Design review: an antibody Fv against a TfoX C-terminal domain-containing protein

The target was a TfoX C-terminal domain-containing protein from Pseudomonadota.

Target sequence: MRNIGKVSRLWLREIEVYNLNDLKACGAIAAYHMIKSIHPNATLNLLWALEGAILDIDWREIPESRKHELSKQLIP

Starting design, with VH and VL each numbered sequentially: VH: EVQLVESGGGLVQPGGSLKLSCAASGFIFSNIAMHWVRQASGKGLEWVGRIRLEFQNYATAYAASMRGRLTISRDDSKNTAFLQMNSLKSDDTAMYYCVILGPTYLHQWGQGTLVTVSS VL: DIVMTQSPLSLSVTPGEPASISCRSSQSLEDSDGDLLLEWYLQKPGQSPQPLIYLASLRASGVPDRFSGSGSGTDFTLKIIRVEAEDAGTYYCMQRLNRIATFGQGTRLEIK

Here is the predicted structure of the unmutated complex.
């Protein structure tokens, strides 16, 4: 998966996300929340990496408008 | 802390059925796949099957030797996983464990529940 | 299902000496990200199994550095540099490729 290092792949496997299809089915927001519940040290950089992997782009190229939209979805 | 407690084991005749339960606490149960592993006395570990999460439609998989005789289910509202076993045979006699097989620190085994299949 | 074969099935080791356990899989355990989905577990007498190694070579939390894992493709090795009395038990390799798990048959380690 693009943007996803070894540590993040281990964290994704803990929530049953083994590949890109699993990540697309879960969604970046849900995956981030699930990982955060196990690994409180996870940062928003993880959320950007997950979204970038789903969109098949470098996470640094995610439009700021999209990052803002995702951030709004994090607020309960 | 994280706990897994199996129940429902016992003595059953060949051809019979049992439903095992796994009560979970200390973590967000709905975020974690649940596995069943068994161990016959003096024998090795045998993976039995697992159930995935809601976003995977609770997809299940079973060991080839067990396929067709088992149903794994879960009730996320009750933090409980289940193993329904049918058409039991004497070589199904074993300690049955529910297990979290996390690849990092979220790894947990229950104490096990004994299933004895004997006439 | 992927078949996991361990060797030896039993060994007896003098404290302070090395031990080596082999695990072979019926197919490659490498996933599309290049990760080797092979784990090692120790079951001490009267206890449930505890993790030792993830991803063929990463020690689990709290595992002493005298334990090391290595391998590639289908051939994997667990090494204990200097065996201690507390290392007695049965060692299992396990694969989890394709979200299905399979254990090896186990290697019983006895301390002389």
């Amino acid at each position: 998966m693009r943007n996803i290092g070894k540590v993040s792949r281990l964290w994704l496997r803990e929530i049953e996300v083994y590949n890109l299809n699993d990540l697309k089915a879960c969604g970046a927001i849900a995956a981030y929340h699930m990982i955060k519940s196990i690994h409180p040290n996870a940062t928003l950089n993880l959320l950007w990496a997950l979204e970038g992997a789903i969109l098949d782009i470098d996470w640094r190229e995610i439009p700021e408008s999209r990052k803002h939209e995702l951030s709004k979805q994090l607020i309960p | 802390e994280v706990q897994l407690v199996e129940s429902g084991g016992g003595l059953v005749q060949p051809g019979g059925s049992l439903k095992l339960s796994c009560a979970a606490s200390g973590f967000i149960f709905s975020n974690i796949a649940m596995h069943w592993v068994r161990q016959a006395s003096g024998k090795g570990l045998e993976w039995v099957g697992r159930i995935r999460l809601e976003f995977q439609n609770y997809a299940t998989a079973y060991a080839a030797s067990m396929r067709g005789r088992l149903t794994i289910s879960r009730d996320d509202s009750k933090n409980t996983a289940f193993l329904q076993m049918n058409s039991l045979k004497s070589d199904d006699t074993a300690m049955y464990y529910c297990v979290i097989l996390g690849p990092t620190y979220l790894h947990q085994w229950g104490q096990g529940t004994l299933v004895t299949v004997s006439s | 299902d992927i078949v996991m074969t361990q060797s030896p099935l039993s060994l007896s080791v003098t404290p302070g000496e090395p031990a080596s356990i082999s695990c072979r899989s019926s197919q490659s355990l490498e996933d599309s990200d290049g990760d080797l989905l092979l784990e090692w577990y120790l079951q001490k007498p009267g206890q449930s199994p505890q993790p030792l190694i993830y991803l063929a070579s990463l020690r689990a939390s709290g595992v002493p550095d005298r334990f090391s894992g290595s391998g590639s493709g289908t051939d994997f090795t667990l090494k204990i540099i200097r065996v201690e009395a507390e290392d007695a038990g049965t060692y299992y390799c396990m694969q989890r490729l394709n979200r299905i798990a399979t254990f090896g048959q186990g290697t019983r380690l006895e301390i002389k």

All structures and binding effects described here were predicted from modelled interfaces, and none was measured.

Design 1. The edit was VL Leu58Val, in CDR-L2, where the leucine only grazed target Lys6 and Leu10. With it introduced, the prediction showed roughly steady binding relative to the starting design. The shorter valine still brushed Lys6 but no longer reached Leu10. So marginal a contact probably had little to lose, and the edit was not kept.

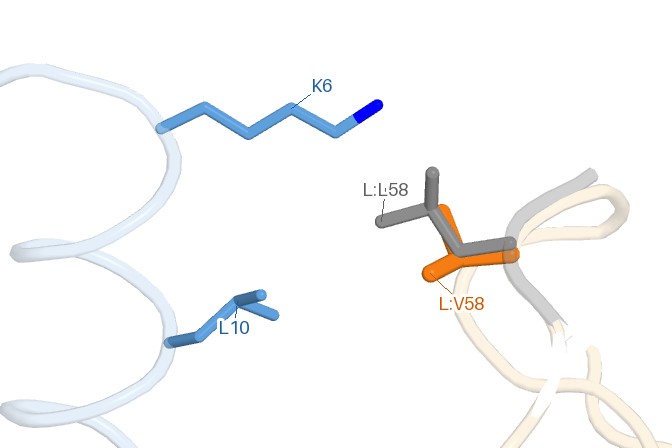
VL Leu58Val beside target Lys6 and Leu10, with the old side chain in gray, the new one in orange and target residues in blue. Only one of the repeated predictions is pictured each time, with dashes for its possible hydrogen bonds; the text goes by what most predictions agree on, which may be fewer bonds.

Design 2. VH Ala33Val + Leu53Asp changed residues in CDR-H1 and CDR-H2 that both packed against Glu16, in a target loop. This variant was predicted to bind far less tightly than the starting design and was set aside. It could not be placed on the target with confidence, so there were no new contacts to read. Aspartate may have been repelled by Glu16, or the branched valine may have crowded it, but the two effects could not be separated.

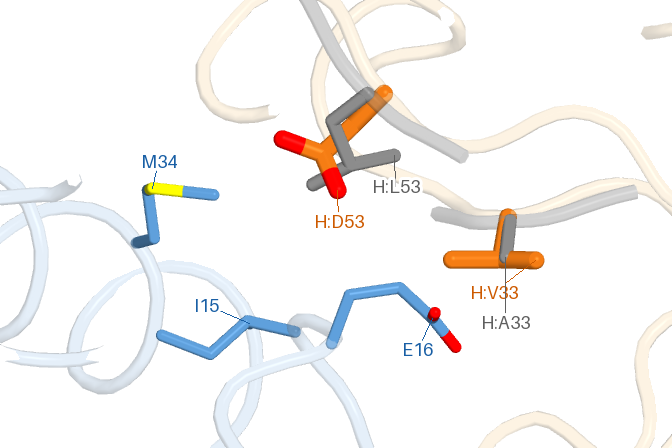
VH Ala33Val + Leu53Asp laid onto the earlier design's pose, with target Ile15, Glu16 and Met34.

Design 3. VH Tyr105Phe removed the hydroxyl from a CDR-H3 ring that rested against target His39. The edit was expected to leave binding about as it was. Phenylalanine stayed against His39 and also packed on target Ile38, which suggested that the hydroxyl contributed little. The starting design remained the best design so far.

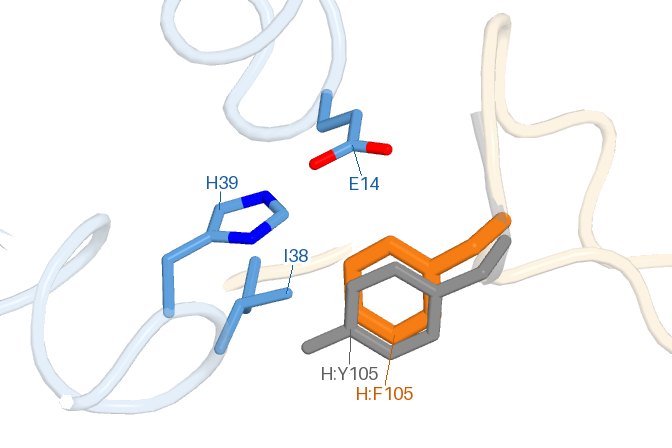
VH Tyr105Phe with target Glu14, Ile38 and His39.

Design 4. VL Arg99Val replaced a CDR-L3 arginine that lay against target Tyr18. On evaluation, this binder was predicted to bind about as strongly as the best design so far, and it was not adopted. Valine made no lasting contact with the target. Nearby, VL Asp31 and Asp35 lost their salt bridges to target Arg13, while VL Leu37 packed against that arginine. Either the lost contacts were worth little or the new packing offset them.

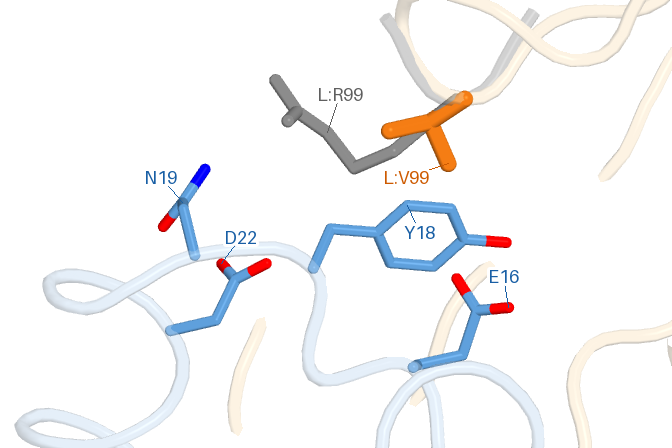
VL Arg99Val with target Glu16, Tyr18, Asn19 and Asp22.

Design 5. VH Pro103Ile changed a CDR-H3 proline that packed against Glu14, on a target helix. With isoleucine there, the prediction showed tighter binding, and this became the best design so far. The backbone of Ile103 formed a hydrogen bond to Glu14. VH Tyr105 also came to pack on Glu14, while VH Leu106 lost its packing on target Ile38. Proline has no backbone NH to donate, so the gain plausibly came from offering one to the glutamate, perhaps more than from the isoleucine side chain.

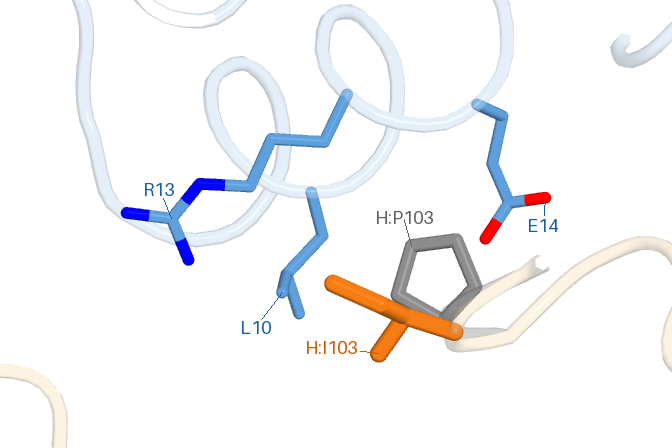
VH Pro103Ile with target Leu10, Arg13 and Glu14.

Design 6. The edit was VH Tyr105Lys. By now the tyrosine packed on target Glu14 and Ile38 and made a hydrogen bond to Glu14 through its backbone. Taken alone, the variant was predicted to bind about as tightly as the best design so far, and it was not kept. Lysine preserved the backbone bond and lay against Ile38 and His39. VH Asn31 gained a hydrogen bond to target Ser37, VH Ile103 packed on Glu14, and VH Leu106 returned to Ile38. As phenylalanine had also been tolerated, the position seemed to accept quite different side chains with enough hydrocarbon to cover this patch.

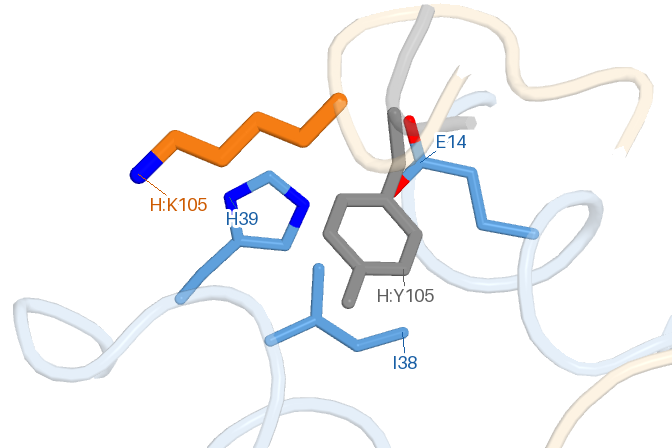
VH Tyr105Lys with target Glu14, Ile38 and His39.

Design 7. VH Leu53Asn + Phe55Arg replaced two hydrophobic residues in CDR-H2. The leucine packed on target Glu16, and the phenylalanine spread across Glu16, Val17, Asp22, Ala25 and Cys26. The pair was expected to weaken binding greatly and was dropped. The model found no reliable binding arrangement. Putting polar groups against a partly nonpolar surface was a plausible cause. Designs 2 and 7 both made position 53 polar, but each carried a second edit, so neither established that Leu53 was essential.

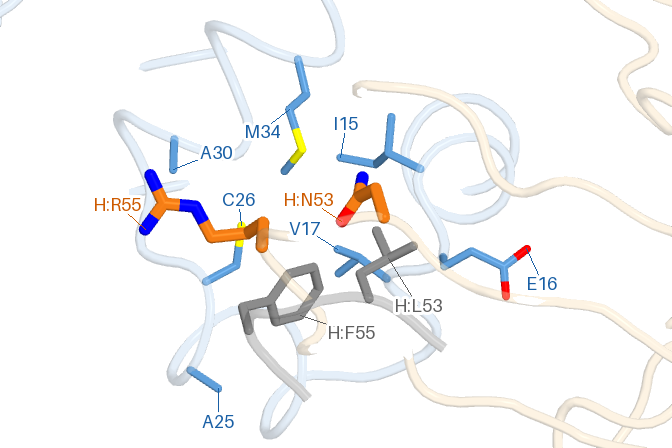
VH Leu53Asn + Phe55Arg with target residues including Glu16, Val17, Ala25 and Cys26.

Design 8. VH Gly102Met added a long side chain to CDR-H3 where the glycine had made only faint contact with target Glu14. When evaluated, this binder was predicted to bind far more weakly than the best design so far, so glycine stayed. Methionine packed on Glu14, but the backbone hydrogen bond from VH Tyr105 to Glu14 disappeared. The loop probably needed glycine's small size or conformational freedom to present its backbone to the glutamate, and added packing did not compensate.

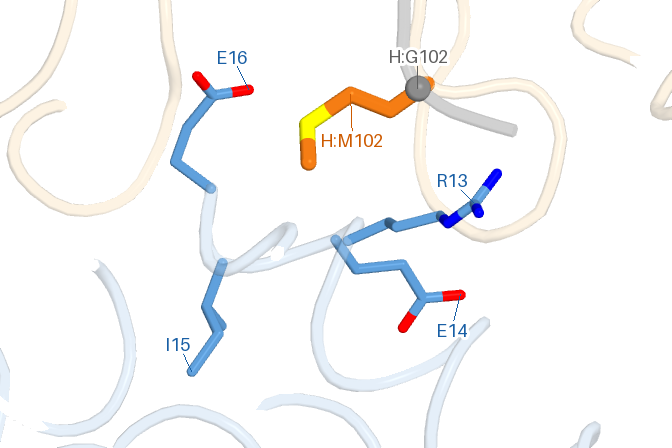
VH Gly102Met with target Arg13, Glu14, Ile15 and Glu16.

Design 9. VL Leu55Arg altered a CDR-L2 leucine that lightly contacted target Leu10 and Arg13. With this edit introduced, the prediction showed much looser binding, and it was not carried forward. Arginine packed on Leu10 and VH Ile103 packed on Glu14, but VH Tyr105 again lost its backbone bond to Glu14. This target helix carried Lys6, Arg9 and Arg13, so another positive charge was probably unwelcome. The disturbance in CDR-H3 may have added to the cost.

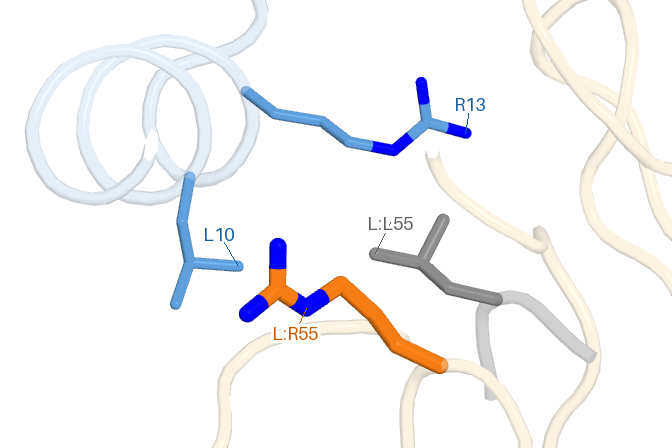
VL Leu55Arg with target Leu10 and Arg13.

Design 10. VL Asp35Glu lengthened a CDR-L1 acid that formed salt bridges with target Arg9 and Arg13. On its own, the variant was predicted to bind about as tightly as the best design so far. Glutamate kept Arg9 and exchanged Arg13 for Lys6. The row of basic side chains apparently offered comparable partners to an acid of either length. Aspartate was retained.

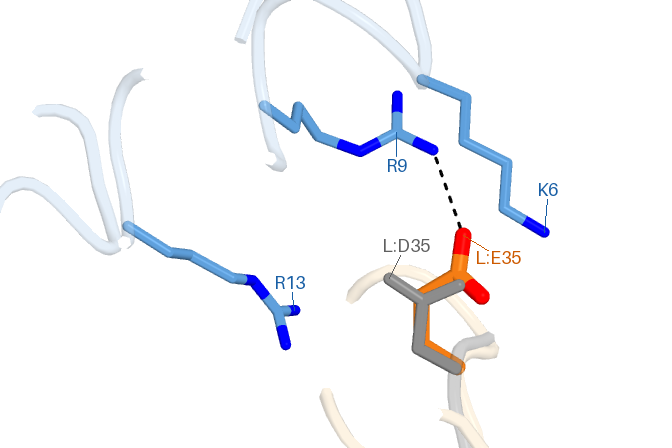
VL Asp35Glu with target Lys6, Arg9 and Arg13.

Design 11. This design combined VH Leu101Phe + VL Asp33Tyr. The CDR-H3 leucine had no persistent target contact, while the CDR-L1 aspartate packed on target Arg9 and formed salt bridges with Arg9 and Arg13. The pair was expected to improve binding, and both edits entered the best design so far. Phe101 also stayed clear of the target, and Tyr33 kept the packing on Arg9 without the salt bridges. The new contacts arose elsewhere in CDR-H3: VH Thr104 packed on target Trp11 and hydrogen-bonded to His39, and the backbone of VH Leu106 bonded to Glu14. Phenylalanine may have supported a better loop shape, or tyrosine may have shifted how the Fv sat. Neither edit was tried alone, so neither could take the credit.

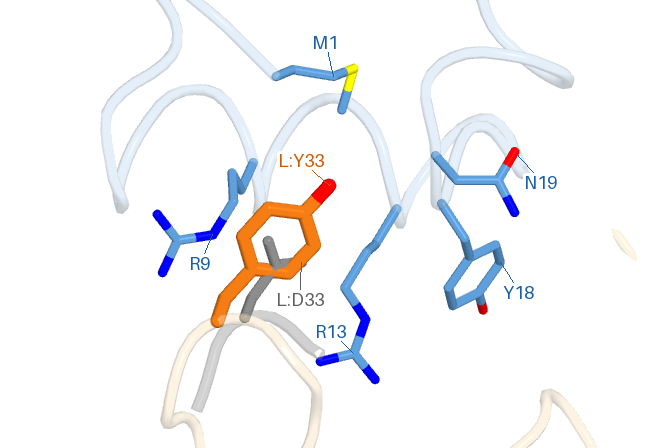
VL Asp33Tyr with target Met1, Arg9, Arg13, Tyr18 and Asn19.

Design 12. VH Phe55Leu exchanged the CDR-H2 ring, then packed on target Val17, Asp22, Ala25 and Cys26, for a smaller aliphatic group. Once evaluated, this binder was predicted to bind much more weakly than the best design so far, and it was discarded. Leucine only skimmed Cys26, and VH Gln56 lost its hydrogen bond to the backbone of target Glu16. New contacts from VL Tyr33 to target Asn19 and Leu20, and from VL Leu37 to Arg13, did not make up the difference. Hydrophobicity alone seemed insufficient, and the patch probably needed the breadth of the ring. That reading was also consistent with design 7.

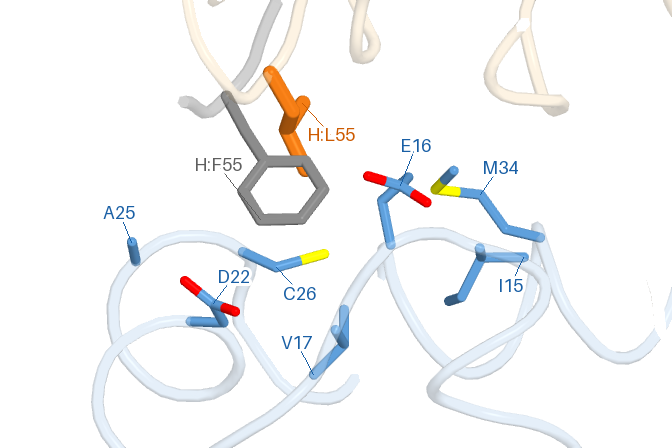
VH Phe55Leu with target residues including Val17, Asp22, Ala25 and Cys26.

Design 13. VH Gln56Asn shortened a CDR-H2 side chain that hydrogen-bonded to the backbone of target Glu16. With asparagine introduced, the prediction showed tighter binding, making this the best design so far. Asparagine made the same bond, so the contacts did not explain the gain. One possibility was that the shorter amide gave up less freedom of movement in forming it.

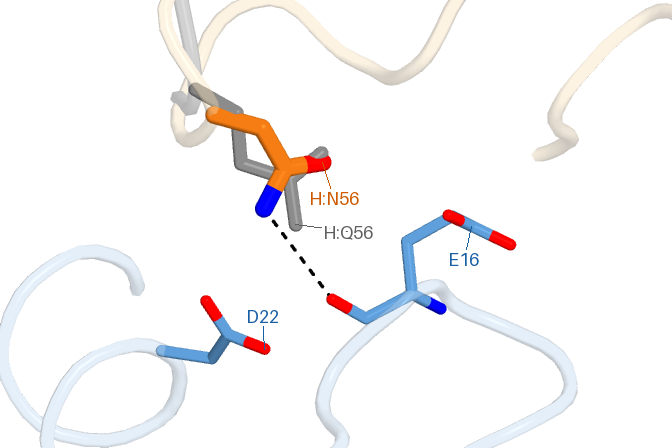
VH Gln56Asn with target Glu16 and Asp22.

Design 14. VH Arg52Tyr replaced a CDR-H2 arginine that formed salt bridges with target Glu16 and Asp22 and a hydrogen bond to the Glu16 backbone. Taken alone, this variant was predicted to bind far less tightly than the best design so far, and arginine was kept. Tyrosine packed on Glu16 and Tyr18 but made none of those polar bonds. VL Arg99 picked up a salt bridge to Asp22, while VH Thr104 left Trp11 and VH Leu106 lost its backbone bond to Glu14. A neutral ring apparently could not stand in for a charged group that engaged the acids and the backbone at once.

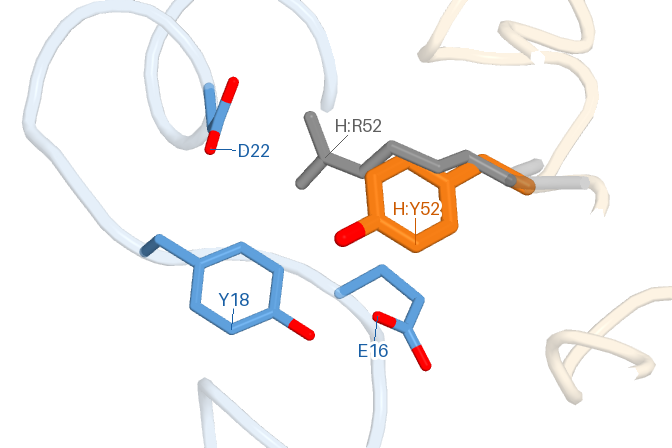
VH Arg52Tyr with target Glu16, Tyr18 and Asp22.

Design 15. VH Ile103Lys changed the CDR-H3 residue whose backbone bonded to target Glu14. The edit was expected to weaken binding sharply and was not retained. Lysine packed on Glu14, hydrogen-bonded to the backbone of Arg13 and formed a salt bridge with Glu16, and VL Tyr33 reached target Met1. However, the backbone bond from position 103 to Glu14 was gone, VH Arg52 lost its salt bridge to Glu16, VH Asn56 lost its hydrogen bond, and VH Thr104 left Leu10. Lysine seemed to compete for a glutamate that CDR-H2 already served. A free backbone NH was therefore not enough here, and the side chain mattered too.

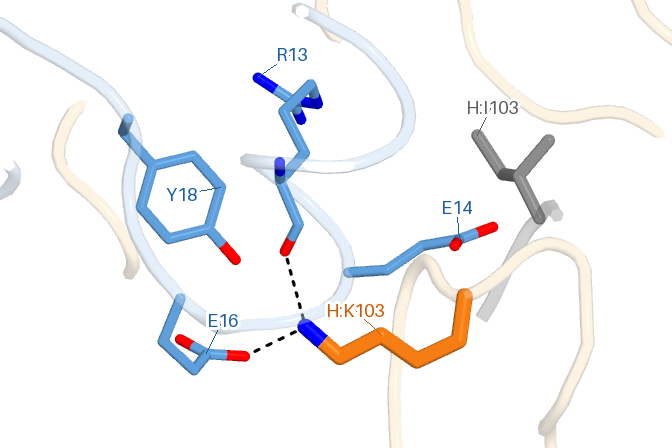
VH Ile103Lys with target Arg13, Glu14, Glu16 and Tyr18.

Design 16. VL Leu55Asp put an acid in place of the CDR-L2 leucine, which at this stage packed on target Leu10. On evaluation, this binder was predicted to bind about as strongly as the best design so far, and it was not adopted. Aspartate formed salt bridges with target Lys6 and Arg13, but VL Asp31 lost its own bridge to Arg13. VL Tyr54 took over the packing on Leu10, and VL Tyr33 packed on target Met1 and Asn19. The gains and losses probably cancelled. Set beside design 9, this suggested that the position tolerated a neutral or negative side chain much better than a positive one.

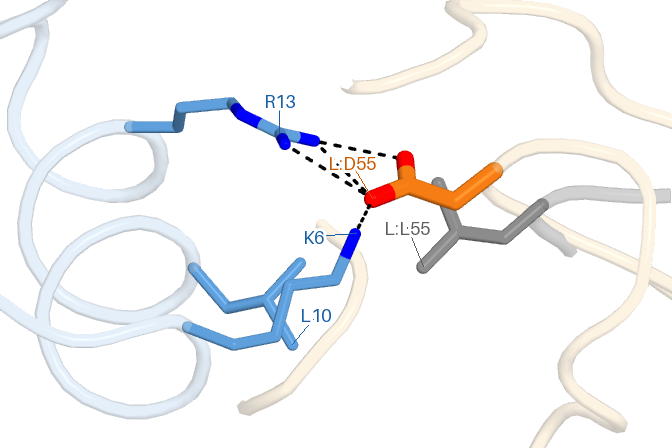
VL Leu55Asp with target Lys6, Leu10 and Arg13.

The best design overall was design 13, carrying VH Gln56Asn + Leu101Phe + Pro103Ile + VL Asp33Tyr. It was predicted to bind far more tightly than the starting design, and its interface was modelled with confidence.

Final design: VH: EVQLVESGGGLVQPGGSLKLSCAASGFIFSNIAMHWVRQASGKGLEWVGRIRLEFNNYATAYAASMRGRLTISRDDSKNTAFLQMNSLKSDDTAMYYCVIFGITYLHQWGQGTLVTVSS VL: DIVMTQSPLSLSVTPGEPASISCRSSQSLEDSYGDLLLEWYLQKPGQSPQPLIYLASLRASGVPDRFSGSGSGTDFTLKIIRVEAEDAGTYYCMQRLNRIATFGQGTRLEIK

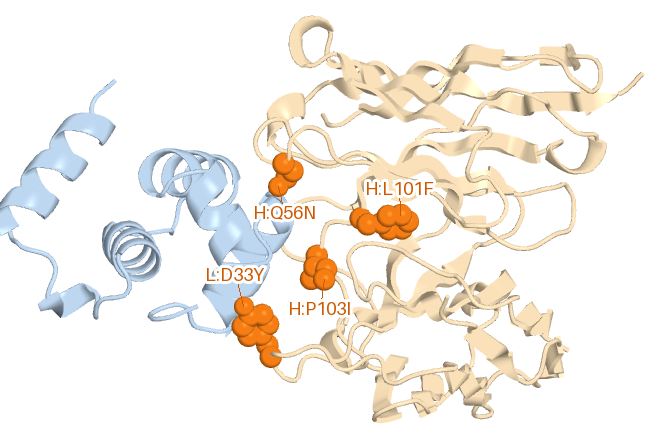
The whole final complex, with the target in pale blue, the binder in pale orange and the side chains that differ from the start as orange spheres.

The predictions favored a binder built around target Glu14 and Glu16. Glu14 was best met by hydrogen bonds from the backbone of VH residues 103 to 106, with glycine at 102, isoleucine rather than proline or lysine at 103, and Thr104 also reaching target Leu10, Trp11 and His39. Around Glu16, they favored VH Arg52 bridging to that residue and Asp22, the short amide of VH Asn56 on the target backbone, and the broad ring of VH Phe55 over target Val17, Ala25 and Cys26. VH Ala33 and Leu53 appeared safest left unchanged, though neither was edited alone. VH Phe101 and VL Tyr33 were favored only as a pair.

The basic helix bearing target Lys6, Arg9 and Arg13 suited acidic or neutral VL residues, although individual salt bridges there seemed exchangeable and a further acid brought no predicted gain. VH 105 and VL 35, 58 and 99 accepted the substitutions tried. The predictions argued against positive charge at VL 55, bulk at VH 102, a smaller side chain at VH 55, loss of VH Arg52, and any new contact that displaced the existing bonds to target Glu14 and Glu16.